# Mutations in a minibinder directed at an archaeal K Homology domain-containing protein

Target sequence: MAVLNLQTIRYINLLDNTARVKTRKCFLYNNAIIFAVPQHMMMKAIGPNARNIRIIQEKLGKKIRIIREADGIEDAERFVKDITSPVSFKSLEIKEGMFILSSGGIQSKAALMGRNKRRLEELRQITKDTFAMDLKIF

Starting binder sequence: MLSEEAREDVKRKAALHIFKDPEKAIEAIARMLAHPTGKTPLELYIEFHKAVGGEPPEVISVRHLRIFKKALEESKREELA

The predicted pose of the binder on its target:
């Protein structure tokens, strides 16, 4: 279970005020603020012609992404693919209580790691918060 | 207990070398549906592998785990129809 800090609470409240969508699943990845919402709330969060996303982006000066929330650990590969998109990876496996993300190549691995391993660290925090599991990239 | 569709799905997955023995896989899934325990899909998947292969899996594909969960859900939904 993730502990919400004051900044994340601010982002969550802005989504609620703008789109009338409540979620506590909000995290940073690759210079974007990502909100994870139930599938049936996706279009409401985005708004017609992405209006709600544009309003939030203007107020925060940051890129906003809406993704579908994870439906248990068996949904983790789809959830992680949504987060890392458009960078793809070969597979996601579980070994000894840890996610093993296979990049499928040197270019993909570098993109998934990010400068100074920043994207890796963000992804590790997201999977710990979402699934109580750490992650390694190969 | 498993619907015909769920049985065919299990057989297709066995053809992809996900399950070692499709008939044992069908029986194991049917037992899980008949005796719900509140276990997570991951715990059930591990038990499934023990039942059909005799050993817990060392490495678990998240994609195969999702396919397994869907086969269970499809079997339960069709049983109610």
């Amino acid at each position: 279970m993730a502990v919400l800090n004051l900044q994340t609470i601010r982002y969550i409240n802005l989504l609620d005020n703008t789109a009338r969508v409540k979620t506590r699943k909000c995290f940073l990845y690759n210079n974007a603020i990502i909100f994870a919402v139930p599938q049936h709330m996706m279009m409401k969060a985005i708004g017609p012609n992405a209006r709600n996303i544009r309003i939030i982006q203007e107020k925060l000066g940051k890129k906003i992404r809406i993704i579908r929330e994870a439906d248990g650990i068996e949904d983790a590969e789809r959830f992680v693919k949504d987060i890392t998109s458009p960078v793809s990876f070969k597979s996601l496996e579980i070994k000894e209580g840890m996610f093993i993300l296979s990049s499928g190549g040197i270019q993909s691995k570098a993109a998934l790691m990010g400068r100074n391993k920043r994207r890796l660290e963000e992804l590790r925090q997201i999977t710990k918060d979402t699934f109580a599991m750490d992650l390694k990239i190969f | 207990m498993l619907s015909e569709e769920a049985r065919e799905d299990v057989k297709r997955k066995a053809a992809l070398h996900i399950f070692k023995d499709p008939e044992k896989a069908i029986e194991a899934i049917a037992r899980m549906l008949a005796h719900p325990t509140g276990k997570t899909p991951l715990e059930l998947y591990i038990e499934f592998h023990k039942a059909v292969g005799g050993e817990p899996p060392e490495v678990i594909s998240v994609r195969h785990l999702r396919i397994f969960k869907k086969a269970l859900e499809e079997s339960k939904r069709e049983e109610l129809a």

The site on the target, an archaeal K Homology domain-containing protein, combines helical residues (Ile73, Glu74, Ala76, Glu77) with strand residues (Leu92 to Lys95, Phe99). The 81-residue binder meets it with a loop and the adjoining fourth helix. Binder Ile60 and Val62 form backbone hydrogen bonds with target Ile94 and Leu92, respectively, while binder Leu65, Arg66 and Lys69 lie against target Glu74.

All structures and binding effects described here are computed rather than measured. Each step mutates the working design, the best binder so far, and is compared with it.

## The loop and the helical contacts around target Glu74

Step 1. If glutamine in place of Val59 and arginine in place of Lys69 are engineered into the binder, the target is predicted to find it a looser partner. In the loop, Gln59 still rests on target Glu93 and Lys95 and adds a hydrogen bond to Glu93. Arg69 keeps the salt bridge to target Glu74 and gains a salt bridge and a hydrogen bond with target Asp71. These extra polar contacts may not repay the cost of ordering and desolvating flexible side chains.

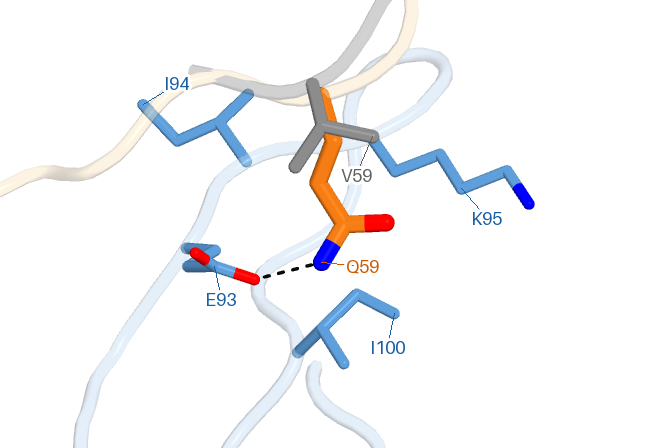
Glutamine in place of Val59 near target Glu93, Ile94 and Lys95, with the old side chain gray, the new one orange and target residues blue. The close-ups each come from a single predicted structure, whose polar contacts are dashed; some don't hold up in repeat predictions, and the text doesn't count them.

Step 2. The mutation is valine in place of Pro41, and the predicted hold on the target is neither tighter nor looser. Proline, in the third helix, only grazes target Glu74. Valine packs against it, but binder Arg66 loses its own contact there, so the effects may cancel. The starting sequence remains the working design.

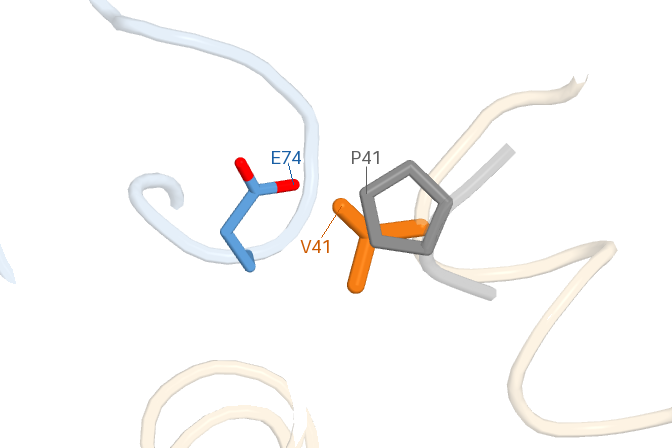
Valine in place of Pro41, beside target Glu74.

Step 3. With valine in place of Ile60, histidine in place of Ser61 and isoleucine in place of Val62, the binder is predicted to fall far short of the working design. No reliable complex emerges. The original segment supplies both backbone bonds to the target strand and seats Val62 among target Leu92, Ile94 and Phe99. Disturbing that fit is a plausible cause, although no single mutation can be blamed.

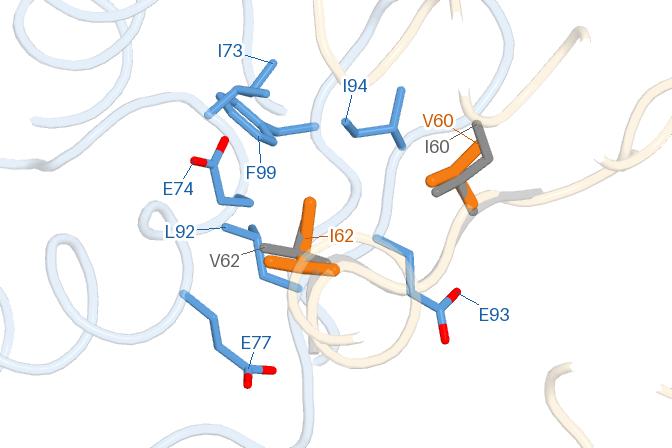
Isoleucine in place of Val62 and valine in place of Ile60, with target Leu92, Ile94 and Phe99.

Step 4. Histidine in place of Leu65 and glutamine in place of Arg66 are expected to make the binder a much looser partner. Both original fourth-helix residues lean on target Glu74, whereas the variant cannot be placed with confidence. Losing leucine's nonpolar surface may matter, but the two mutations are not separated.

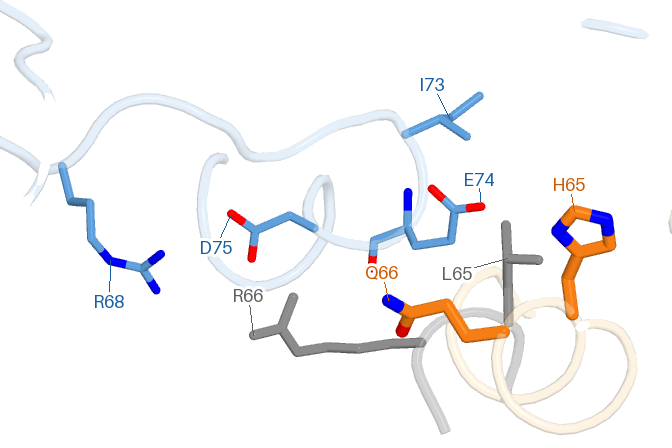
Glutamine in place of Arg66 and histidine in place of Leu65, near target Ile73, Glu74 and Asp75.

Step 5. The mutations are asparagine in place of both Pro41 and Lys69, and the computed hold is far looser. The binding geometry becomes uncertain. A short, neutral asparagine cannot reproduce the salt bridge from Lys69 to target Glu74, and replacing proline may also alter the third helix.

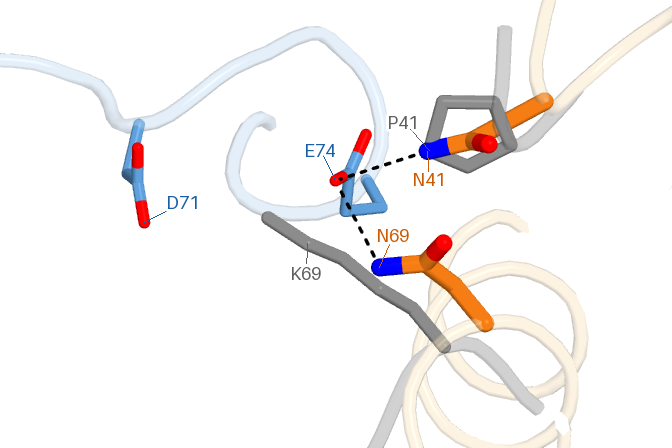
Asparagine in place of Lys69 and of Pro41, with target Asp71 and Glu74.

Step 6. With histidine in place of Arg66, the binder is predicted to outbind the working design. Histidine only brushes target Glu74, where arginine packs against it. Binder Val62 also loses contact with Glu74, while binder Lys69 gains a hydrogen bond to the backbone of target Asp71. The shorter side chain may let the fourth helix settle more favorably. His66 is carried forward.

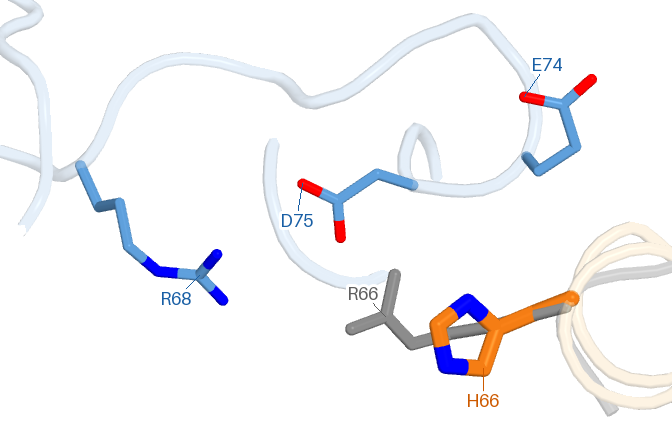
Histidine in place of Arg66, near target Arg68, Glu74 and Asp75.

## The hydrophobic patch and the surrounding scaffold

Step 7. If tyrosine is introduced in place of Val62, the target is expected to find the binder a looser partner. Tyrosine keeps the backbone bond to target Leu92, reaches Glu74 and hydrogen-bonds to the backbone of Ile73, but gives up target Ala76 and Glu93. Binder Leu42 gains contact with target Glu74 as binder Leu65 loses it, and binder Lys69 loses its links to target Asp71. The large ring seems to displace the neighboring helix.

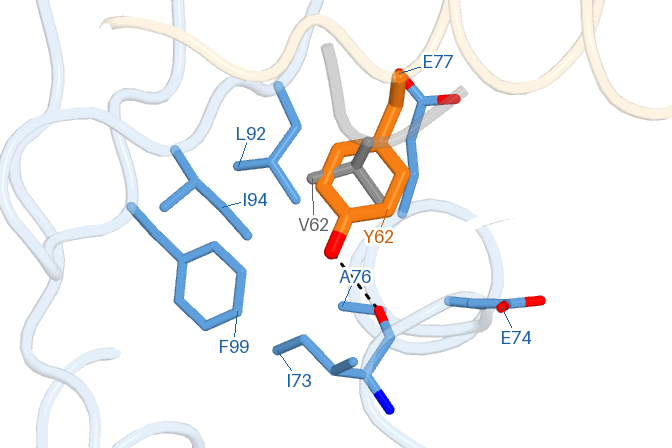
Tyrosine in place of Val62, among target Ile73, Ala76, Leu92, Ile94 and Phe99.

Step 8. The mutations are valine in place of Gly53, aspartate in place of binder Glu73 and glutamine in place of Ala81, and the predicted hold is tighter. These positions, in the third helix, fourth helix and C-terminal tail, make no stable target contact before or after. Binder Leu65 gains packing against target Ile73, while binder Lys69 loses its hydrogen bond to target Asp71 and its salt bridges to Asp71 and Glu74. An indirect adjustment of the scaffold is possible, and all three mutations are kept as a group.

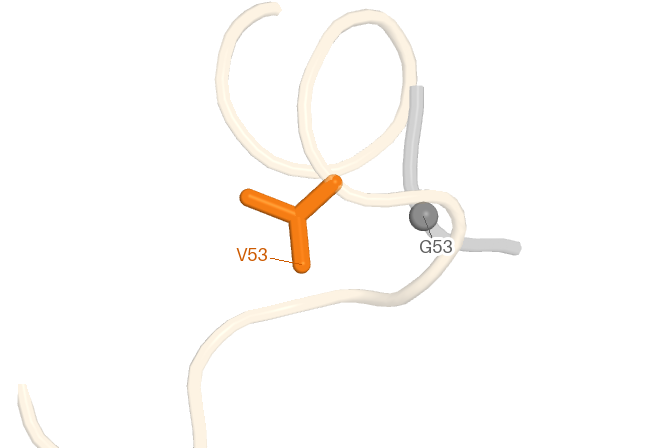
Valine in place of Gly53, with no target residue close enough to draw.

## The rim of the interface and the strand edge

Step 9. With glutamine in place of Pro41, arginine in place of Leu42 and leucine in place of Glu58, the binder is predicted to underperform the working design by a wide margin. In the working design, Pro41 now rests on target Glu74, while Leu42 skims target Ile94 and Glu58 skims Ile94 and Lys95. The variant has no dependable placement. A charge near nonpolar Ile94 is one possible liability among the three mutations.

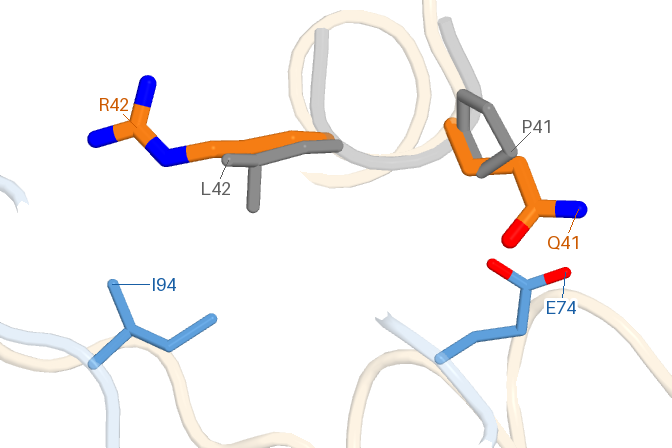
Arginine in place of Leu42 and glutamine in place of Pro41, overlaid on the earlier pose near target Glu74 and Ile94.

Step 10. Aspartate in place of Ser61, histidine in place of Arg63 and asparagine in place of His66 are expected to give the target a far looser partner. The original contacts are light: Ser61 with target Leu92 and Glu93, Arg63 with target Glu77, and His66 with target Glu74. No convincing complex is obtained. Adding a negative charge and removing a positive one may be unfavorable beside these glutamates.

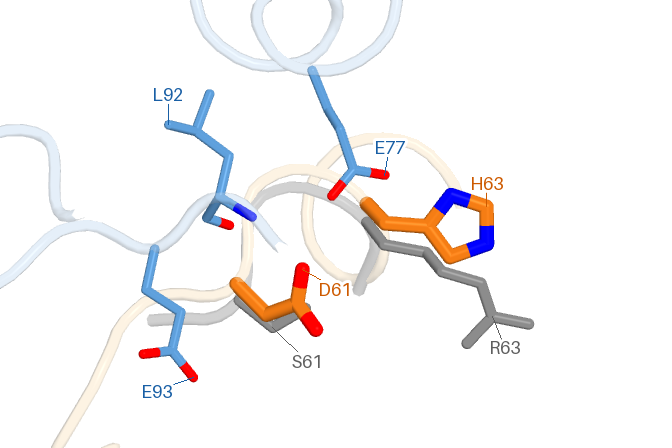
Aspartate in place of Ser61 and histidine in place of Arg63, overlaid on the earlier pose near target Glu77, Leu92 and Glu93.

Step 11. The mutations are phenylalanine in place of Leu42 and valine in place of Ile60, and the modelled hold is about the same. Phenylalanine makes fuller contact with target Ile94, without evident net benefit. Val60 preserves the hydrogen bond to Ile94, as suits an interaction made through the backbone. Neither mutation is retained.

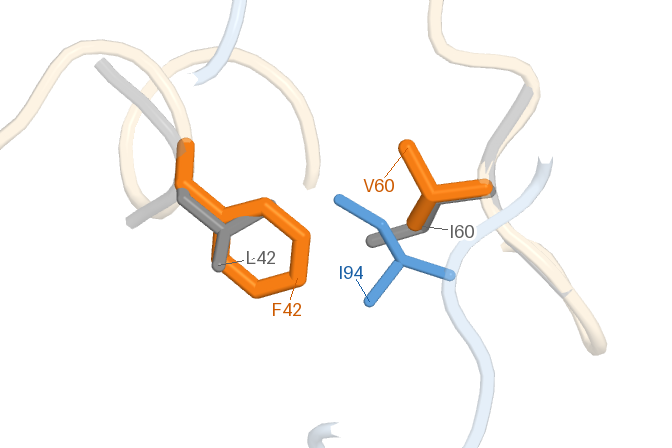
Valine in place of Ile60 and phenylalanine in place of Leu42, beside target Ile94.

Step 12. With arginine in place of Pro41 and tryptophan in place of Ser61, predicted binding falls far below that of the working design. The variant's position on the target is unresolved. Two bulky residues replace compact ones, which may crowd the approach to target Glu74 or to the strand at Leu92 and Glu93.

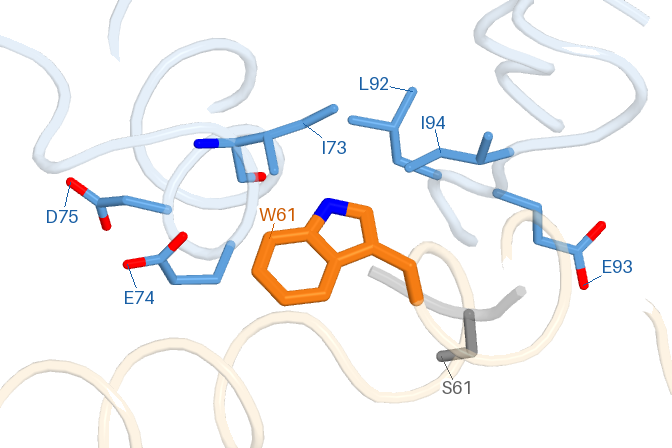
Tryptophan in place of Ser61, overlaid on the earlier pose with target Leu92, Glu93 and Ile94.

## The first helix and the center of the interface

Step 13. If isoleucine in place of Asp9 and methionine in place of His17 are built into the binder, the target is predicted to find it a tighter partner. Neither first-helix position contacts the target steadily, before or after, so the contacts do not explain the gain. The more hydrophobic side chains might improve the binder's own packing. Both join the working design.

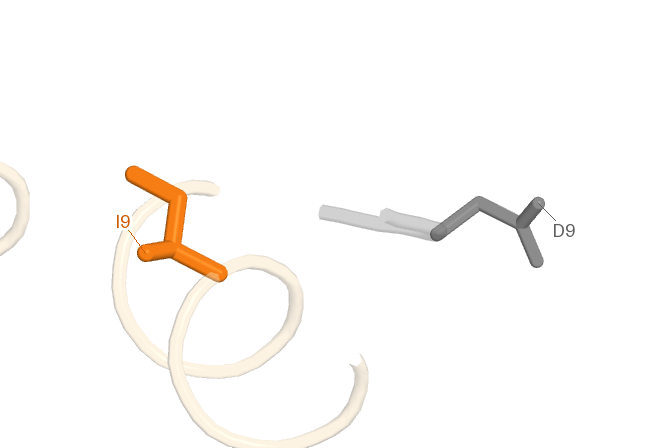
Isoleucine in place of Asp9, with the old binder overlaid on the new pose and no target residue near enough to draw.

Step 14. The mutations are valine in place of Pro41 and leucine in place of Val62, and the computed hold is much looser. Val41 maintains contact with target Glu74. Leu62 loses target Glu77 but keeps valine's other contacts, including the backbone bond. Because Val41 alone is neutral in step 2, albeit in an earlier design, suspicion falls on leucine, whose longer, differently branched side chain may fit poorly.

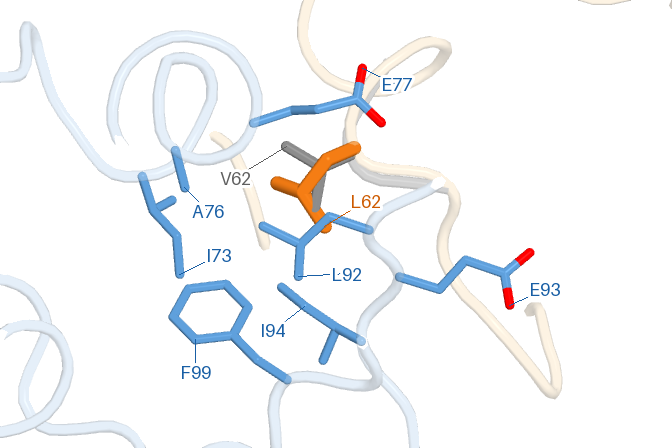
Leucine in place of Val62, among target Ala76, Glu77, Leu92, Ile94 and Phe99.

Step 15. With glutamine in place of Glu58 and tyrosine in place of both Val62 and Lys69, the binder is expected to trail the working design by a large margin. Gln58 remains peripheral. Tyr62 again hydrogen-bonds to the backbone of target Ile73, but here the backbone bond to target Leu92 is lost. Tyr69 also fails to keep lysine's contact with target Glu74. These losses may explain a larger penalty than that of Tyr62 alone.

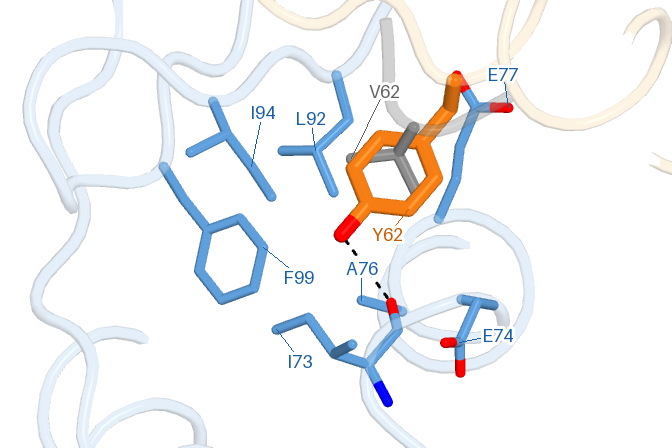
Tyrosine in place of Val62, with target Ile73, Glu74, Leu92 and Phe99.

Step 16. Aspartate in place of Glu58, lysine in place of Val59 and aspartate in place of His66 are predicted to make a far looser partner. Asp58 gains a salt bridge to target Lys95, and Lys59 gains one to target Glu93. Asp66, however, presses against the like-charged target Glu74. Repulsion there, or the loss of a strand-favoring valine, could outweigh the new ion pairs.

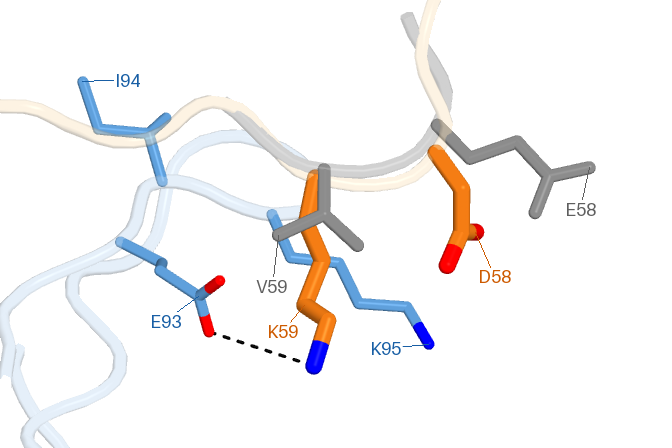
Lysine in place of Val59 and aspartate in place of Glu58, beside target Glu93, Ile94 and Lys95.

Step 17. The mutations are methionine in place of Leu42 and tyrosine in place of Val62, and the predicted hold is looser. Methionine reaches target Ile73 and Glu74. Tyrosine bonds to the Ile73 backbone but gives up target Ala76 and Glu93, and binder Lys69 comes away from target Glu74. The added methionine contacts apparently do not offset the aromatic residue at position 62.

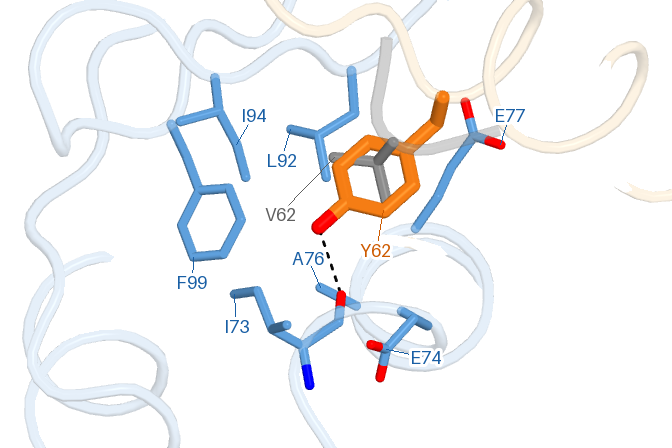
Tyrosine in place of Val62, near target Ile73, Ala76, Glu77 and Ile94.

Step 18. With methionine in place of Leu42, aspartate in place of Val62 and isoleucine in place of Lys69, the binder is predicted to bind far less well than the working design. No trustworthy arrangement is found. Burying a carboxylate among target Leu92, Ile94 and Phe99, close to Glu77, is probably costly, although the other mutations may contribute.

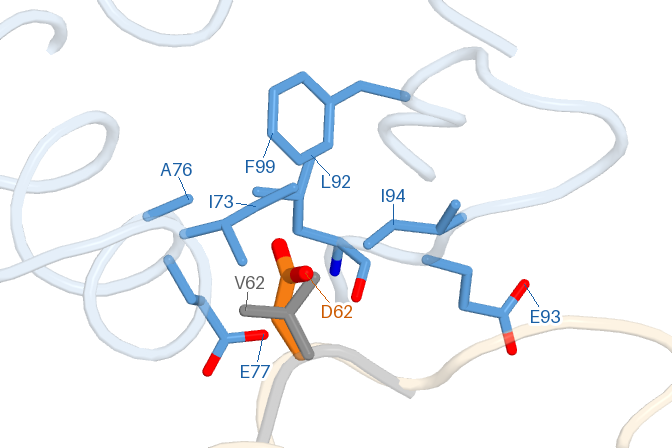
Aspartate in place of Val62, overlaid on the earlier pose among target Glu77, Leu92, Ile94 and Phe99.

## The interface as a whole

The best design is that of step 13, which has a confidently modelled interface and is predicted to bind far better than the starting sequence. It carries Ile9, Met17, Val53, His66, Asp73 and Gln81.

Final binder sequence: MLSEEAREIVKRKAALMIFKDPEKAIEAIARMLAHPTGKTPLELYIEFHKAVVGEPPEVISVRHLHIFKKALDESKREELQ

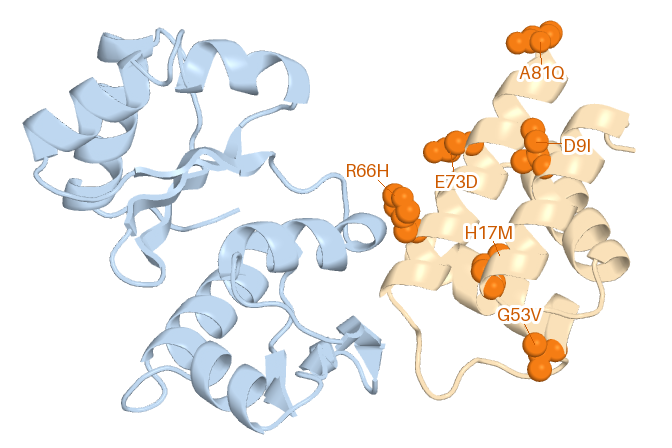
The whole final complex, with the target pale blue, the binder pale orange and side chains that differ from the start as orange spheres.

The predictions favor a binder that pairs its backbone with target Ile94 and Leu92 through positions 60 and 62, and seats a compact valine at 62 against target Ala76, Leu92, Ile94 and Phe99. Around this center, binder Val59 lies across target Glu93 and Lys95, binder Leu65 covers target Ile73 and Glu74, and binder Pro41 and Lys69 flank Glu74. Histidine is preferred to arginine at 66, and valine appears tolerated at 41 and 60. Grouped mutations away from the interface also improve predicted binding.

The predictions disfavor tyrosine at 62, and every combination containing leucine, isoleucine or aspartate there. Combinations that replace Ser61 or Lys69, put polar residues at 41, or bring aspartate near the target's glutamates also fare poorly, although their individual effects are unresolved. Added hydrogen bonds and salt bridges are an unreliable guide on this surface, where the models appear to favor a close nonpolar fit and intact backbone pairing.